Mutations in a nanobody designed against a Cellulomonas YbjN domain-containing protein

The nanobody covered a surface of the Cellulomonas YbjN domain-containing protein formed mainly by strands and loops, where hydrophobic side chains lay among acidic ones. All structures and binding effects described here, however plausible, were computed rather than measured.

Target sequence: MSTTDLRARVASFFEAREWVVEAAEDPSLMLLHTTDDEAQPWPVLVHVNDEPAGVRIFSVLPDDVPAEHRAAVVELLALINYGLLSGAVEIDLEDGEVRARTGIEIGEAELDDAAFDALLEAALITNLALMDTAWDALHDVAAGRSDAASAAAQIDF

Starting nanobody: QVQLQESGGGLVQPGGSLRLSCAASGSISGLLYVGWYRQAPGKQREQVATIIFTGSTTYADSVKGRFTISRDNAKNTVYLQMNSLKPEDTAVYYCNARHASWDPDERHSWGQGTQVTVSS

This is the structural model for those sequences.
Amino acid sequence: MSTTDLRARVASFFEAREWVVEAAEDPSLMLLHTTDDEAQPWPVLVHVNDEPAGVRIFSVLPDDVPAEHRAAVVELLALINYGLLSGAVEIDLEDGEVRARTGIEIGEAELDDAAFDALLEAALITNLALMDTAWDALHDVAAGRSDAASAAAQIDF
Amino acid sequence: QVQLQESGGGLVQPGGSLRLSCAASGSISGLLYVGWYRQAPGKQREQVATIIFTGSTTYADSVKGRFTISRDNAKNTVYLQMNSLKPEDTAVYYCNARHASWDPDERHSWGQGTQVTVSS
Repeated sequence: MSTTDLRARVASFFEAREWVVEAAEDPSLMLLHTTDDEAQPWPVLVHVNDEPAGVRIFSVLPDDVPAEHRAAVVELLALINYGLLSGAVEIDLEDGEVRARTGIEIGEAELDDAAFDALLEAALITNLALMDTAWDALHDVAAGRSDAASAAAQIDF
Repeated sequence: QVQLQESGGGLVQPGGSLRLSCAASGSISGLLYVGWYRQAPGKQREQVATIIFTGSTTYADSVKGRFTISRDNAKNTVYLQMNSLKPEDTAVYYCNARHASWDPDERHSWGQGTQVTVSS
């Protein structure tokens, strides 16, 4: 399956669920948002990869972690990630960007539309839940208001 | 990559107001977010306010209720309205754009900064 075909399947999935899909200059990316009153206060983007074929969903924290607090955030992420069934919350130490990552790895599998949609929906639900439930802990540790262990203890997955 | 130019900084009395502008060399409607950061002497750069492509905003606790971020996509400009300014707000203010790119080297563009000084 070509990247163009996979991107079309991803776009159709989101549009059927009333998300707005916006193209980016990078053809491997799509920007996603809802139009209702429950729109996330963070950007959601999707990366479509051709080889190996796969789809990754990212919720991005729009508040880079300052350098002095990145080590504490790294500890928080380790505490969070060890307990997850799937997905991860990750930080780029160069700029302090934190993001939640989920996705599906397709490879050479042939998925009918129902199977594709079910896998992608599970990845989407997990992704949004990861950022939503970690949101306060991430901000508290990033601001230096809490240590990682205390912030992690407050998270209710 | 868009190029960013801040303007609107200056010297102001406590309690005063300033409006900062961040003019982009290209369209801002496709950026993941645009934000204002500040750095005071001897301190780390900190987030002040961010507006994502959907229009949703976030603010640092220290500026909530006093600062408002907004954008005008037609002018490719993001604004920071700063009211009730305090000496603690003295800093160089930077505009930052997050591109819709997965490449770490191309994710951010920074402006050169504009000085805001709040002093009697």

Residues were numbered sequentially along each chain, without an antibody numbering scheme. All mutations were in the binder. Each candidate was built on and compared with the template, the best design at that point.

Once T54→S + S101→Y was introduced, the predicted interaction was strengthened. In CDR2, S54 kept threonine's contact with target H33. In CDR3, Y101 lay against target E25, whereas serine had only grazed target D26 and L29. The backbone of binder A100 gained a hydrogen bond to E25, although binder H108 lost one to target D95. The ring's added surface may have helped, and both mutations entered the template.

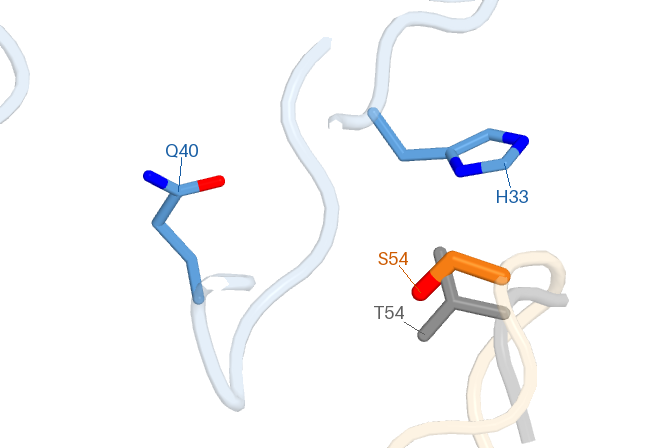
T54→S near target H33 and Q40, with the old side chain gray, the new one orange and target residues blue. Dashes in these pictures mark polar contacts in a single prediction; the description keeps to bonds found in a majority of the models.

A100→I + W102→Y, both in CDR3, was assessed as a predicted loss. I100 reached target L29, L31 and L45 but gave up the backbone hydrogen bond to E25. The smaller Y102 kept target H47 and F58 but left L29. Binder S54 and S56 also lost contacts, so the bulkier residue at 100 may have shifted the binder.

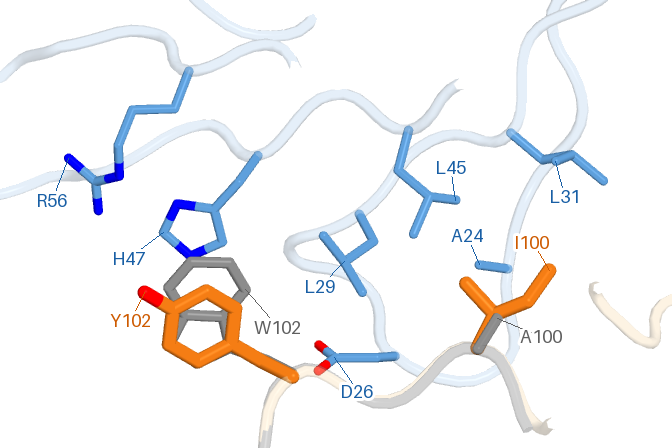
A100→I + W102→Y with target D26, L29, L31, L45 and H47.

Tighter binding was computed for Y33→M + F53→H. M33 in CDR1 still rested on target P62. H53 retained phenylalanine's contacts with target L31, L32, H33 and P43 and added a hydrogen bond to E22, plausibly suiting this partly polar site. Binder framework residues Y37 and Q47 gained hydrogen bonds around target P62 and D64, while binder S56 and A100 lost theirs. The pair was carried forward.

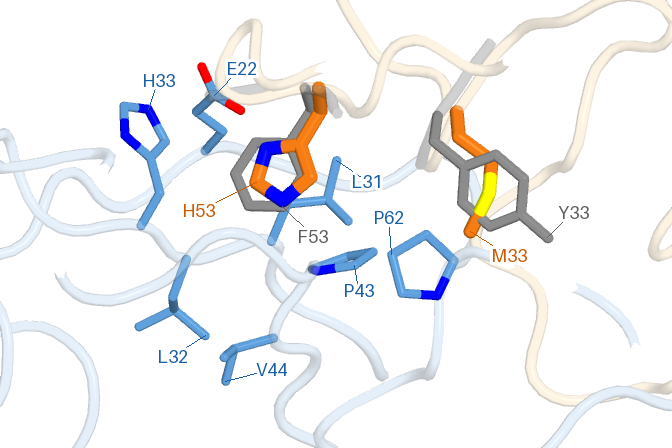
Y33→M + F53→H with target E22, L31, L32, H33, P43 and P62.

R107→S + H108→I was expected to make binding far weaker, and the complex could not be modelled reliably. In the template's CDR3, R107 formed salt bridges with target D92, D95 and E97, and H108 hydrogen-bonded to D95. Stripping both partners from this acidic cluster was the likely cause.

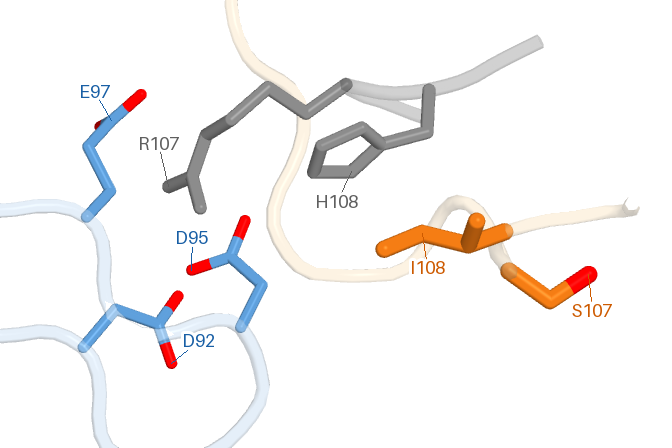
R107→S + H108→I, overlaid on the template's pose, with target D92, D95 and E97.

With G30→I + I52→T, the predicted interaction was severely undermined, leaving no dependable binding mode. I52 in CDR2 had fitted against target W42, P43 and P62, a nonpolar patch that the smaller, polar threonine would cover less well. G30 in CDR1 had made little contact, though losing glycine's flexibility could also have mattered.

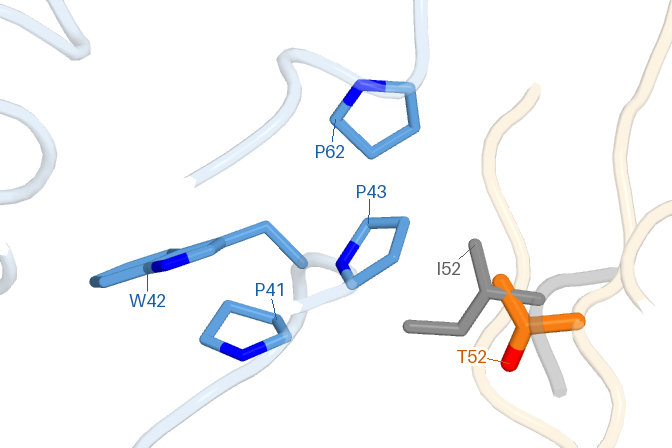
I52→T, overlaid on the template's pose, with target P41, W42, P43 and P62.

The predicted verdict on L31→Y + Y101→H was neutral, and the template was kept. Binder position 31 only skimmed target E25 and L31 with either side chain. H101 lost tyrosine's contacts with target E25 and D26 at little apparent cost, suggesting that they were not essential.

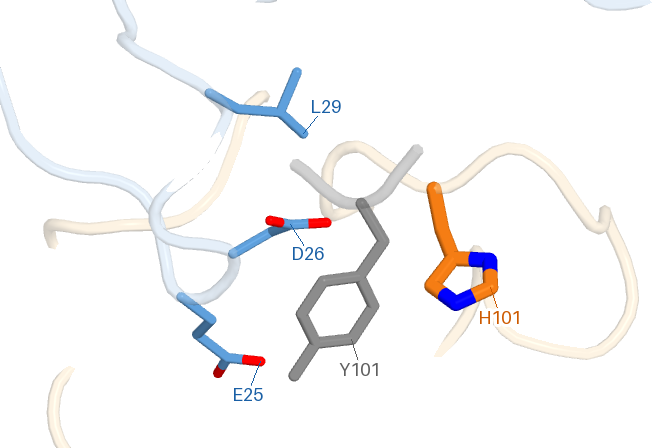
Y101→H with target E25, D26 and L29.

Weaker binding was computed for L32→F + H99→N. F32 in CDR1 added target L31 and V60 to leucine's contacts with P43 and L45. However, N99 in CDR3 lost histidine's hydrogen bond to target E25, and binder I52 left target P62. These losses may have outweighed the wider hydrophobic contact.

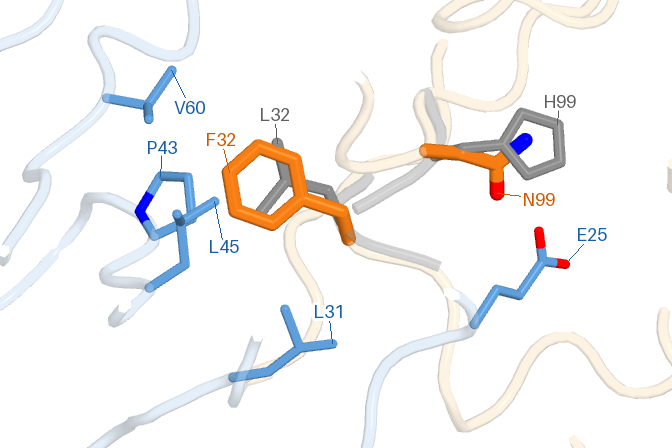
L32→F + H99→N with target E25, L31, P43, L45 and V60.

There was reason to expect weaker binding from W102→F + R107→F. W102 had lain against target L29, H47 and F58, with its backbone hydrogen-bonded to D26; F102 only brushed that site. The uncharged F107 could not replace arginine's salt bridges and found no lasting partner. Either loss could have accounted for the result.

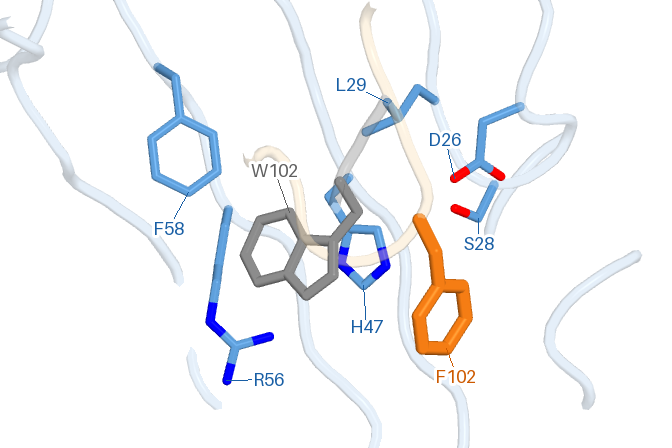
W102→F with target D26, L29, H47 and F58.

Once L31→K + W102→F was made, the modelled interaction was greatly weakened and the binder's placement became uncertain. Phenylalanine again removed the larger tryptophan ring. Lysine may have added to the damage, although the faint contacts of binder L31 offered no clear explanation.

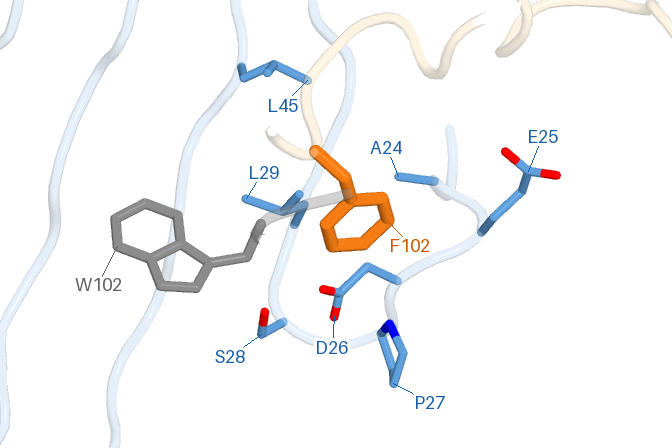
W102→F, overlaid on the template's pose, with target E25, D26, L29 and L45.

I52→M + S54→L was judged a large predicted loss. M52 kept isoleucine's contacts and added target P41, while L54 still met target H33. Yet binder Y37 and Q47 lost their hydrogen bonds around target P62 and D64, suggesting that the longer CDR2 side chains had displaced the framework.

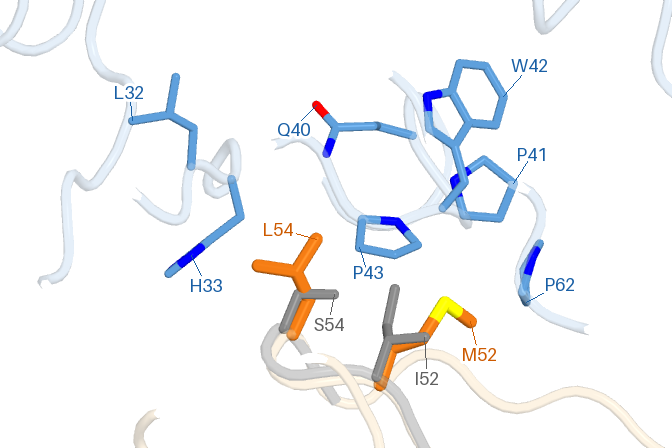
I52→M + S54→L with target H33, P41, W42, P43 and P62.

Much weaker binding was computed for I52→R + S54→V, with no trustworthy arrangement of the complex. Arginine introduced a long, charged side chain where isoleucine had met target W42, P43 and P62, probably a poor match. Valine also removed serine's hydroxyl beside target H33.

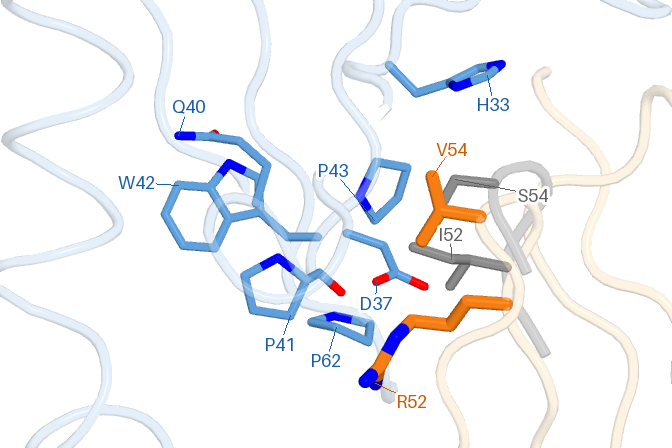
I52→R + S54→V with target H33, W42, P43 and P62.

L32→Q + Y101→F was expected to weaken binding sharply, and it too gave no reliable model. Glutamine put a polar amide where binder L32 had contacted the nonpolar target residues P43 and L45. This seemed the likelier cause, since F101 kept a ring and histidine had been tolerated there.

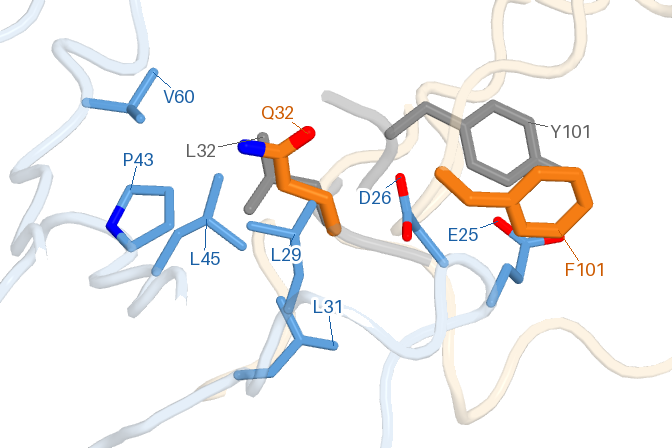
L32→Q + Y101→F, overlaid on the template's pose, with target E25, D26, P43 and L45.

With S54→V + Y101→G, the predicted interaction was undermined. V54 still touched target H33, but G101 lost target E25 and D26 and may have loosened CDR3. Binder H53 left target L32, while binder P104 reached target D92. This milder decline with V54 pointed to arginine as the main problem in I52→R + S54→V.

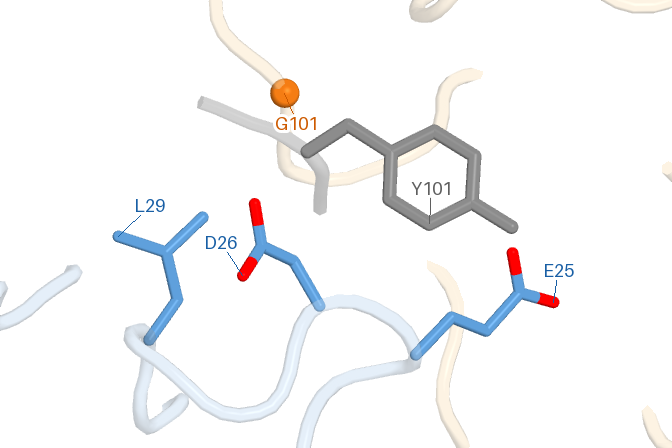
Y101→G with target E25, D26 and L29.

L31→A + L32→Y was assessed as a predicted gain. A31 remained peripheral. Y32 kept leucine's contacts with target P43 and L45, extended to V60 and hydrogen-bonded to E97, while binder A100 regained a backbone hydrogen bond with target D26. Binder I52 left target P62, as it had with F32. Tyrosine's hydroxyl, which phenylalanine lacked, may have made the difference, although the accompanying mutations also differed. Both changes joined the template.

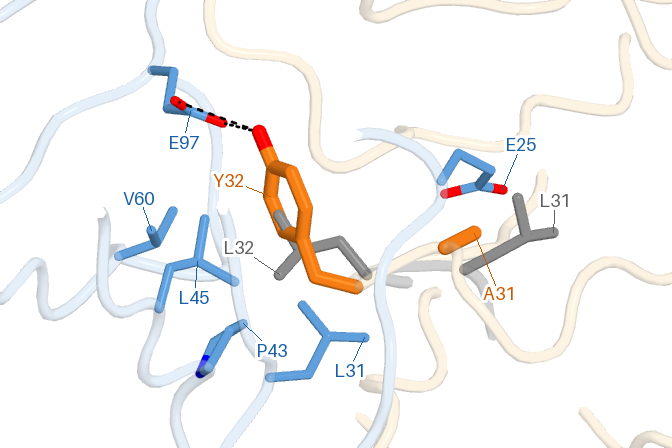
L31→A + L32→Y with target E25, L31, P43, L45, V60 and E97.

Far weaker binding was computed for Y32→S + T58→E. S32 retained only target P43, losing L45, V60 and the hydrogen bond to E97. In CDR2, T58 had rested on target P62; E58 hydrogen-bonded to target H139 but brought a negative charge close to D63. Lost hydrophobic contact and charge repulsion probably both contributed.

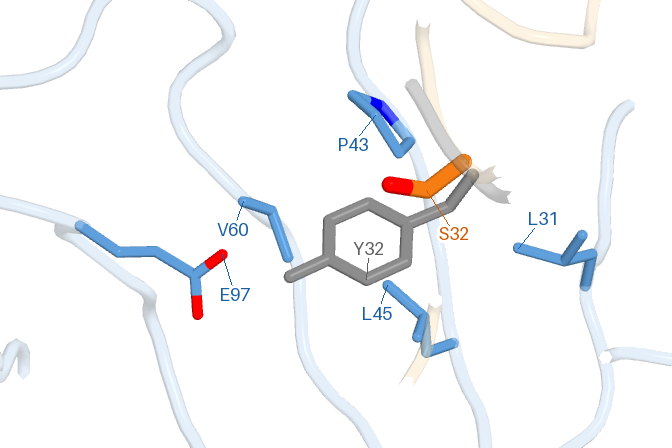
Y32→S with target L31, P43, L45, V60 and E97.

The best design carried L31→A + L32→Y + Y33→M + F53→H + T54→S + S101→Y and was predicted to bind far better than the starting nanobody, with a confidently modelled interface.

Final nanobody: QVQLQESGGGLVQPGGSLRLSCAASGSISGAYMVGWYRQAPGKQREQVATIIHSGSTTYADSVKGRFTISRDNAKNTVYLQMNSLKPEDTAVYYCNARHAYWDPDERHSWGQGTQVTVSS

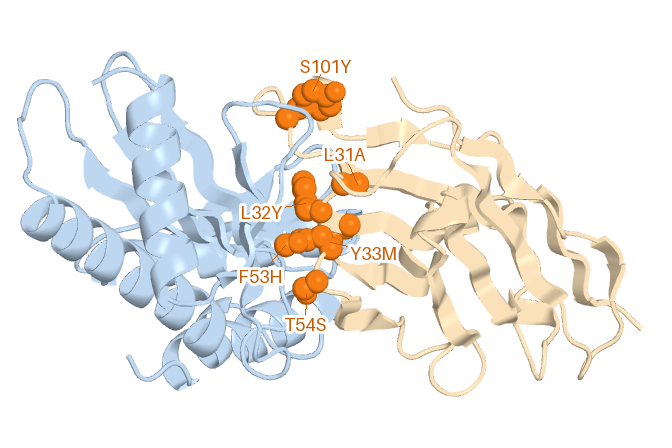
The final complex, with the target pale blue, the binder pale orange and side chains that differ from the start as orange spheres.

Because mutations were made in pairs, individual preferences remained inferences. The predictions favored a binder that covered the target's nonpolar patch while offering hydrogen bonds or positive charge to the surrounding acids. They favored tyrosine at binder position 32, spanning target P43, L45 and V60 to reach E97; isoleucine at 52 against target W42 and P43; histidine at 53 beside target E22; and tryptophan at 102 against target H47 and F58. Binder R98 and R107 supplied salt bridges to the acidic surface, while H99, H108, Y37 and Q47 provided hydrogen bonds. Methionine at 33, serine at 54 and tyrosine at 101 completed the preferred set, and position 31 accepted leucine, tyrosine or alanine.

The predictions argued against removing the charge at binder position 107, shrinking W102, placing serine or glutamine at 32, replacing I52, enlarging S54 or putting an acid near target D63. Extra hydrophobic contact was not favored when it came at the expense of existing hydrogen bonds.